# Side chains at the interface between a minibinder and a HAD superfamily protein

The target was a phosphatase/phosphohexomutase of the HAD superfamily from Candidatus Dependentiae, and the sequence used may represent a single domain of the protein.

Target sequence: MKIKAIIFDMDGTIIDTTDIWSKATDELIRLQKPDITPELLQAISKDIHGLALKATCNLIKDCLNSTDSVEELVNKKINIVSQLYSKGINFIPGFQEFYNYLKVRKLDTAVATNADAYSLKLAKTMLKLDNFFGNHIYDISYVNNIHKPNPDVYLYALNKINRQSNQCIAIEDSANGIKAAKSAGIFCIGINTSGDLETLSEADYIVDKYQDIDLDEISFKYF

The starting design was a minibinder of 64 residues: SNELPEVLDEPFLQWAADVMDGMSEKLEREHLANIFQFFGITDPDQQELVRQRIEEIKERRRRQ

Structure prediction before any mutation:
């Protein structure tokens, strides 16, 4: 088989953590204004989309006239994130079985993620990701915080595992992640963990679950 | 030897320093206490090394 390695995205691909930061934001808002309407909560959450942590907390402070400082809100939000991780996070169904199949086939594995260093450390601690990937877990801190859809984290992973892009498959659940993998020259499988097939439209191959991935068929047809 | 906790590596400490920029001393201590509790870091010497490393990162950034 010409395929030698699989490079995984993390959130929504390996683990069920896609929404943790947005859930933490919503919980922080509800703690600040317990009688908030769902409509106002949604409006604030929309305005927050894409903002960095401190900017998010500044907007929450201003919208709700909070007496907490921005720094106090930041601390509270991070504590909520930690509590959400502590309550339990799970592997995406089928991942562990697929990983075991890759190891029987002696394929290299790595992770390339947009996760910040904090989220990555929480995930590693809760699910012992080092047992699966060893040192081959790469977040944006390795690439000067350059995010997907830029290919940088995928190119870094390729270099560190010493593989060419045409020897690898990436697995992704997001449009930006798919763009990043393809920009790195890597064949990208989109996995439909969110239920939103439109986000996967640029993938080279689309599956609903890990059990649908037939590497021998993919290798024969596309490699 | 008395070393930084392995689980709190340099990328994490850089992120933590960024987050704590502008916090009061009291709030920094509360924030770090939650980190230490989550990761099970109970050794006071290791905790102090983490605080020192974060202050070094913040000081270096202020000079830039």
């Amino acid at each position: 088989m010409k395929i030698k390695a699989i490079i995984f995205d993390m959130d929504g691909t390996i683990i069920d953590t896609t929404d943790i930061w947005s859930k933490a934001t919503d919980e922080l808002i509800r703690l600040q204004k317990p009688d908030i309407t769902p409509e106002l909560l949604q409006a604030i959450s929309k305005d927050i989309h894409g903002l960095a942590l401190k900017a998010t907390c500044n907007l929450i402070k201003d919208c709700l006239n909070s007496t907490d400082s921005v720094e106090e809100l930041v601390n509270k939000k991070i504590n909520i994130v930690s509590q959400l991780y502590s309550k339990g996070i799970n592997f995406i169904p089928g991942f562990q079985e697929f990983y075991n199949y890759l190891k029987v086939r002696k394929l290299d594995t790595a992770v390339a993620t947009n996760a910040d260093a904090y989220s990555l450390k929480l995930a590693k601690t809760m699910l012992k990701l080092d047992n699966f990937f060893g040192n081959h877990i790469y977040d944006i801190s390795y690439v000067n915080n350059i995010h997907k859809p830029n290919p940088d984290v995928y190119l870094y992973a390729l270099n560190k595992i010493n593989r060419q892009s045409n020897q690898c498959i990436a697995i992704e659940d997001s449009a930006n992640g798919i763009k990043a993998a393809k920009s790195a020259g890597i064949f990208c499988i989109g996995i439909n963990t969110s239920g939103d097939l439109e986000t996967l439209s640029e993938a080279d191959y689309i599956v609903d679950k890990y059990q649908d991935i037939d590497l021998d068929e993919i290798s024969f047809k596309y490699f | 030897s008395n070393e930084l906790p392995e689980v709190l590596d340099e990328p994490f400490l850089q992120w933590a320093a960024d987050v704590m920029d502008g916090m009061s001393e009291k709030l920094e201590r509360e924030h770090l206490a939650n980190i230490f509790q989550f990761f099970g870091i109970t050794d006071p010497d290791q905790q102090e090394l983490v605080r020192q490393r974060i202050e070094e990162i913040k000081e270096r950034r202020r000079r830039q």

The binding site was largely helical. One stretch of the target presented E71, E72, N75, I78 and N79, and another presented A117, Y118, K121, L122, T125 and M126, with K54 and the loop residue D116 also taking part. The binder met this surface with two helices and their adjoining loops.

All structures and binding effects here were model predictions, and experiments might show something different. Each design carried one replacement and was compared with the parent sequence, meaning the best design up to that point.

## Helix 2 and the N-terminal loop

The complex between the target and the H31->Y variant was predicted to hold together less tightly than that of the parent sequence. In helix 2 of the binder, H31 had donated or accepted a hydrogen bond at the target's N75 while resting against I78. Tyrosine kept the I78 contact but lost the hydrogen bond. Its longer, hydroxyl-tipped side chain may have fitted poorly here, although this design alone could not separate that effect from the missing bond.

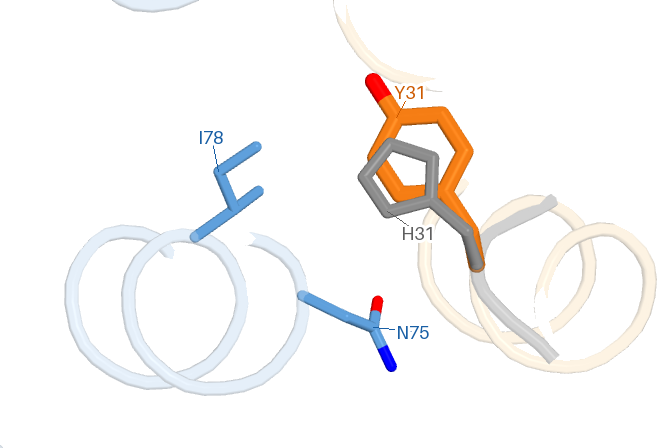
The binder's H31->Y replacement near target N75 and I78, with the old side chain in gray, the new one in orange and target residues in blue. Only one of the repeated predictions is pictured each time, with dashes for its possible hydrogen bonds; the discussion ignores those that don't recur across predictions.

According to the prediction, L8->F made the binder better at holding the target. Position 8 lay in the N-terminal loop, where neither leucine nor phenylalanine made a lasting contact with the target. Elsewhere, the binder's W15 gained a hydrogen bond to the target's D116. The larger ring may have helped settle the loop against helix 1, but no direct contact explained the gain. F8 was carried forward in the parent sequence.

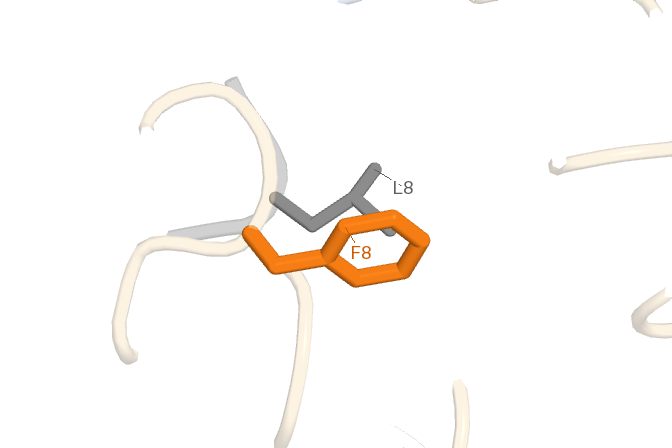
The binder's L8->F replacement, with no target residue close enough to be drawn.

The E30->T form of the binder was expected to grip the target less tightly. Both glutamate and threonine at this helix 2 position only grazed the target's N75, so the contacts did not account for the loss. Threonine branches at its beta carbon and generally suits helices less well than glutamate, which offered one possible reason.

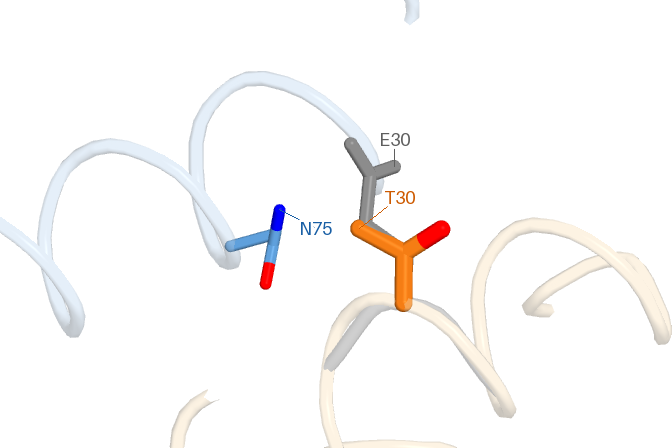
The binder's E30->T replacement beside target N75.

I35->F, also in helix 2, weakened predicted binding to the target. Isoleucine had leaned on the target's Y118, and phenylalanine reached both Y118 and I78. Touching more of the target was therefore no guarantee of improvement. The binder's W15 already lay against those same residues, and another ring may have crowded the space.

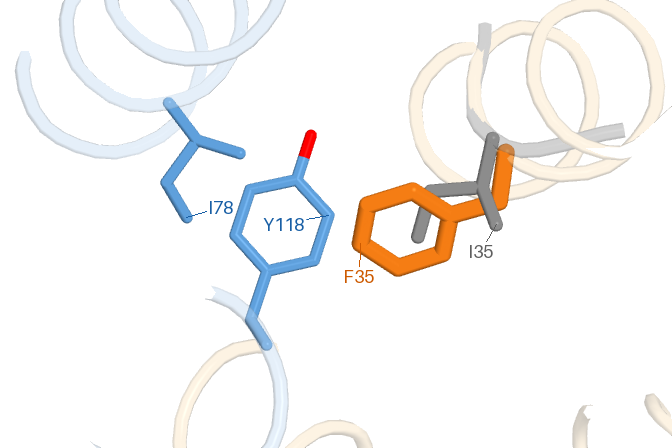
The binder's I35->F replacement with target I78 and Y118.

## Nonpolar side chains on both helices

For L27->F in the binder, the computed verdict on binding was a large decline. Leucine in helix 2 had nestled against the target's E71, E72 and N75. Although these residues have polar tips, their carbon stems can support a nonpolar neighbor. With phenylalanine, the binder could no longer be placed reliably on the target, suggesting that a broad, rigid ring did not fit where leucine had.

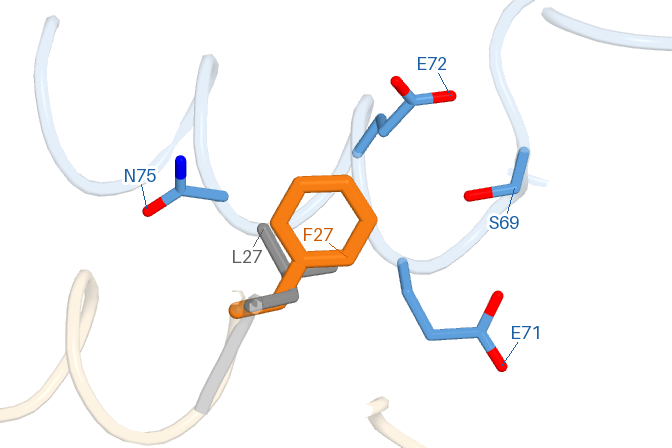
The binder's L27->F replacement near target S69, E71, E72 and N75.

When the binder was modified by W15->V, its predicted affinity fell sharply. The tryptophan of helix 1 had spread across the target's I78, A117 and Y118 and hydrogen-bonded to D116. The valine variant had no dependable binding arrangement. Valine has neither the broad surface of an indole nor its NH donor, so the replacement probably removed an anchor linking the two stretches of the site.

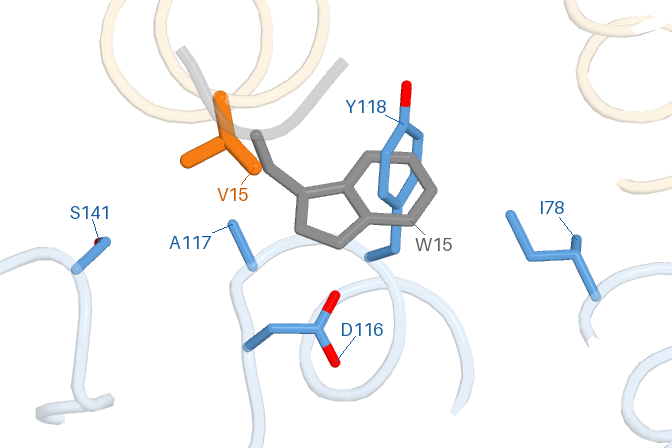
The binder's W15->V replacement among target I78, D116, A117, Y118 and S141.

The L27->V variant formed a weaker modelled complex than the parent sequence did. Where the binder's leucine had touched the target's E71, E72 and N75, the shorter valine reached only E71. Taken with the phenylalanine result, this suggested that being nonpolar was not enough at position 27, and that leucine's length and shape mattered.

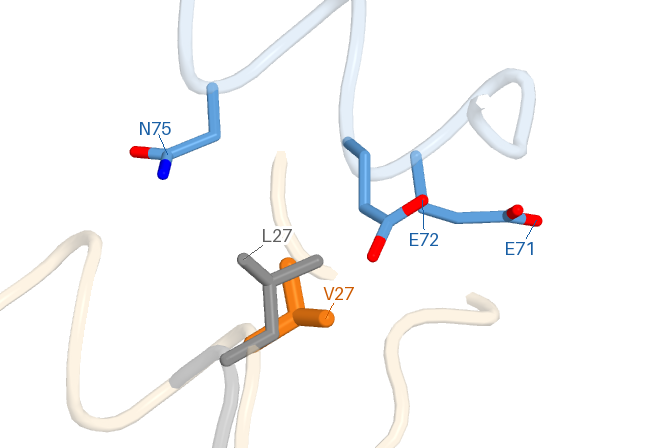
The binder's L27->V replacement facing target E71, E72 and N75.

By the prediction, H31->F improved the binder's hold on the target. Phenylalanine gave up histidine's hydrogen bond to the target's N75 and instead lay against both N75 and I78. Elsewhere, the bond from binder W15 to target D116 disappeared, as did the contact of binder V19 with I78.

The hydrogen bond at position 31 was thus dispensable, and a nonpolar ring plausibly suited I78 better. Since tyrosine differs from phenylalanine only by a hydroxyl, that group became the likely cause of tyrosine's poorer showing. F31 joined F8 in the parent sequence.

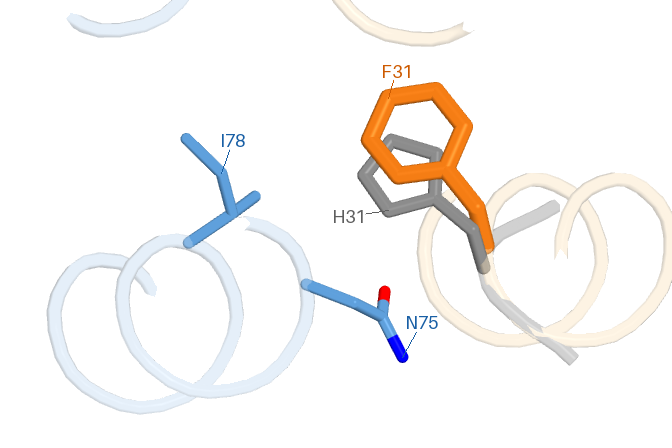
The binder's H31->F replacement against target N75 and I78.

## Helix 1 and its flanking loops

The M23->I form of the binder had a far looser predicted grip on the target. In the loop between the helices, methionine and isoleucine both touched the target's E71. The variant even gained a hydrogen bond from binder W15 to target D116 and a contact from binder I35 to target Y118, so the contacts left the decline unexplained. The loop may have needed methionine's flexible, unbranched chain.

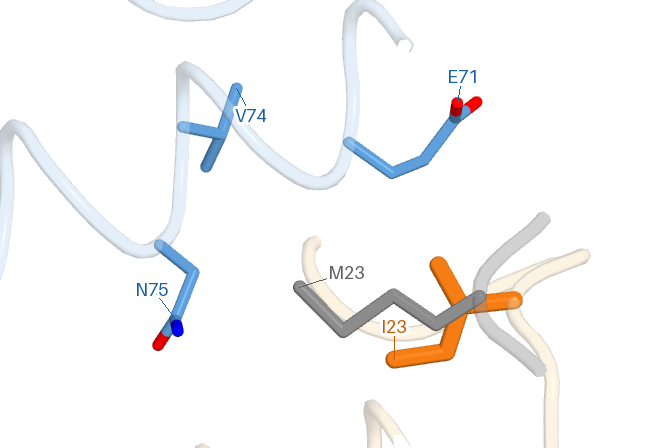
The binder's M23->I replacement near target E71, V74 and N75.

D9->Q in the binder greatly weakened computed binding. From the N-terminal loop, aspartate had formed a salt bridge with the target's K121, whereas neutral glutamine found no stable partner. Helix 2 also suffered, as binder N34 lost its packing against target N79 and binder F38 lost T125. The charge pair probably helped hold the binder in position beyond its own corner of the interface.

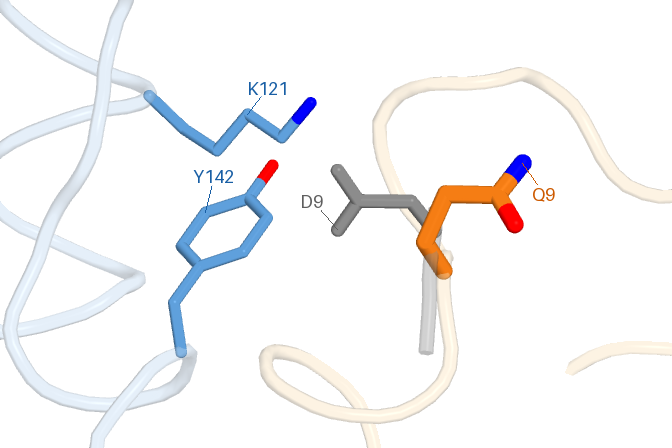
The binder's D9->Q replacement with target K121 and Y142.

The predicted verdict on M20->Q was improved binding. Neither side chain at this helix 1 position engaged the target consistently, although the binder's F39 gained a contact with the target's L122. Glutamine is polar and comfortable in helices, and it may have suited the binder's own structure better, but any such effect was indirect and uncertain. Q20 entered the parent sequence alongside F8 and F31.

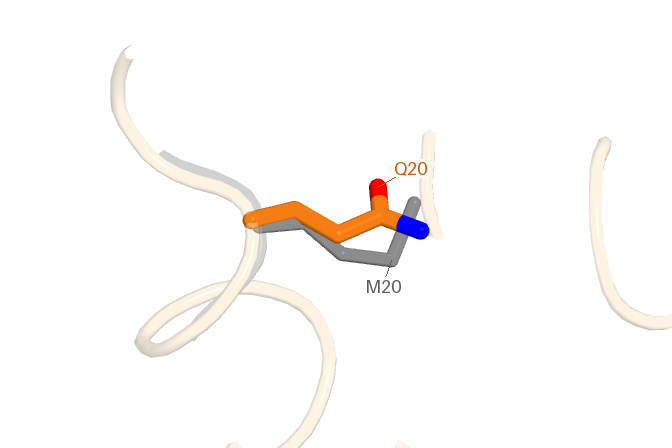
The binder's M20->Q replacement, with no target residue near enough to be shown.

With F12->N in helix 1, the binder's expected affinity dropped steeply. Phenylalanine had covered the target's A117, Y118 and K121. Asparagine hydrogen-bonded to the backbone of A117 and Y118 but kept packing only against A117. In helix 2, binder I35 and F39 picked up target Y118, F38 exchanged T125 for S86, and N34 lost its hydrogen bond to N79. The new polar bonds apparently could not make up for the ring's broad nonpolar surface.

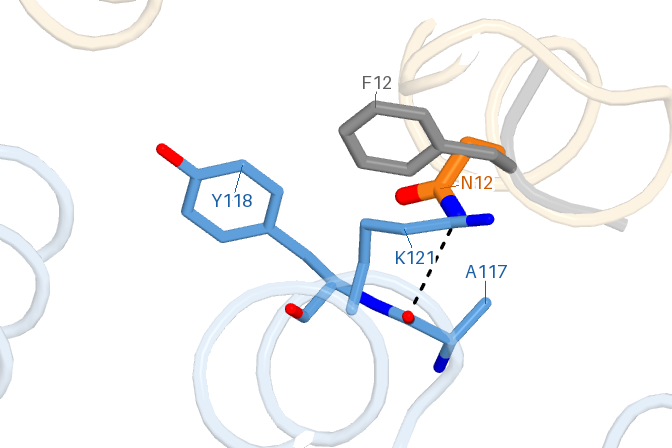
The binder's F12->N replacement beside target A117, Y118 and K121.

## The target-facing side of helix 2

The complex with the F31->W variant was predicted to be much weaker than that of the parent sequence. In this parent, the binder's F31 rested on the target's I78, while tryptophan touched N75 as well. Binder I35 gained target Y118, but F38 lost T125, hinting that the bulkier ring had shifted the helix. Across histidine, tyrosine, phenylalanine and tryptophan, position 31 seemed to prefer a nonpolar ring no larger than phenylalanine's.

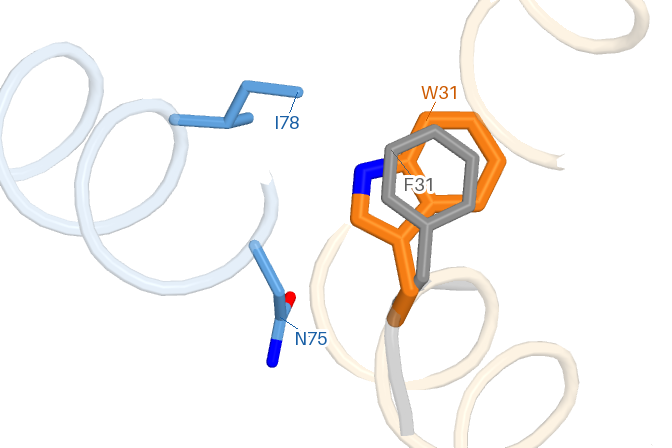
The binder's F31->W replacement with target N75 and I78.

L27->V, now made in the parent containing F31 and Q20, left the binder worse at holding the target in the model. Leucine's packing against the target's E71, E72 and N75 dwindled to a glancing touch on E71 and E72. Binder W15 gained its hydrogen bond to target D116, but that did not compensate. Valine appeared too short in both backgrounds.

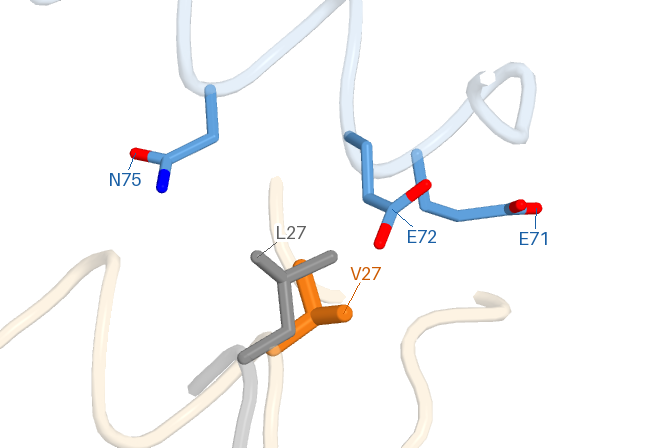
The binder's L27->V replacement near target E71, E72 and N75.

The F39->Y form of the binder was computed to grip the target far less tightly. Phenylalanine had sat against the target's K121 and L122. Tyrosine kept K121 but traded L122 for T125, and the neighboring binder residue F38 lost both T125 and M126. Making room for the hydroxyl may have displaced the paired rings from this largely nonpolar patch.

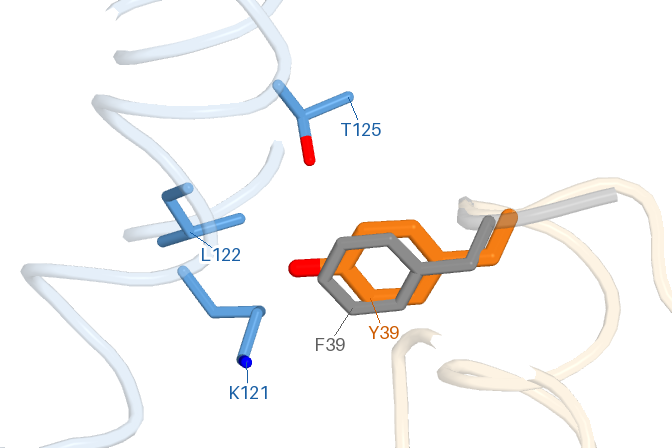
The binder's F39->Y replacement among target K121, L122 and T125.

F39->M in the binder severely weakened predicted binding. Methionine retained the target's K121 but lost L122, and binder F38 again came away from T125 and M126. New contacts from binder W15 to target D116, I35 to Y118 and F38 to S86 did not offset this. Both replacements at position 39 suggested that phenylalanine's flat, nonpolar ring was needed to reach L122 and keep F38 seated.

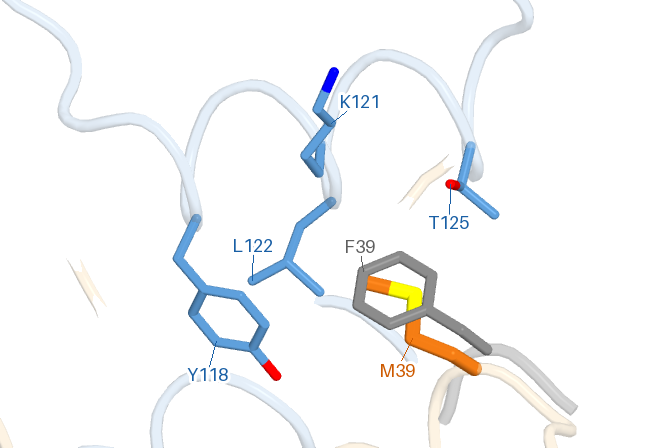
The binder's F39->M replacement with target Y118, K121, L122 and T125.

## What the target asked of a binder

The best design overall combined L8->F, M20->Q and H31->F. Its predicted binding was far better than that of the starting design, and its interface was modelled with confidence.

Its sequence was: SNELPEVFDEPFLQWAADVQDGMSEKLEREFLANIFQFFGITDPDQQELVRQRIEEIKERRRRQ

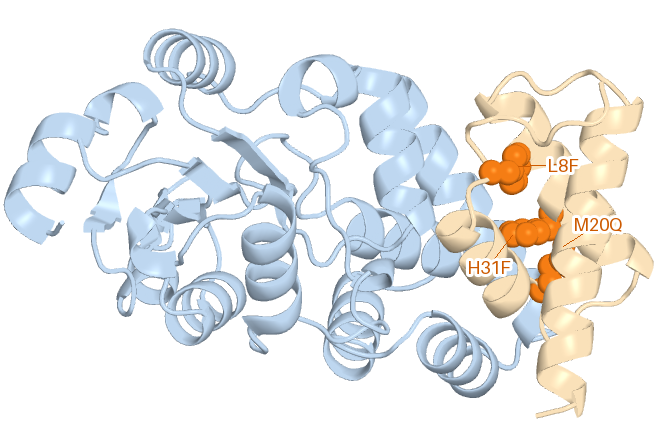
The whole final complex, with the target in pale blue, the binder in pale orange and side chains differing from the start as orange spheres.

The predictions favored a core of well-fitted aromatic side chains on the binder: W15 across the target's I78 and D116 to Y118, F12 over A117, Y118 and K121, F31 on I78, and F39 on K121 and L122. Around this core they favored an acidic D9 opposite the target's K121, leucine at 27 against E71, E72 and N75, methionine at 23 and isoleucine at 35. Away from direct contact, they preferred phenylalanine at 8, glutamine at 20 and glutamate over threonine at 30.

Other binder residues contributed to the modelled interface but were never varied. F38 lay against the target's S82, L122, T125 and M126, V19 touched I78, and N34 hydrogen-bonded to N79. Backbone hydrogen bonds linked V7 to the target's K121, and D18 and D21 to K54.

The predictions disfavored shrinking the binder's side chains at 12, 15 or 27, enlarging those at 27 or 35, and removing the charge at 9. They also went against isoleucine at 23, tyrosine or tryptophan at 31, and tyrosine or methionine at 39. In these models, the fit of each side chain appeared to matter more than an added contact or hydrogen bond.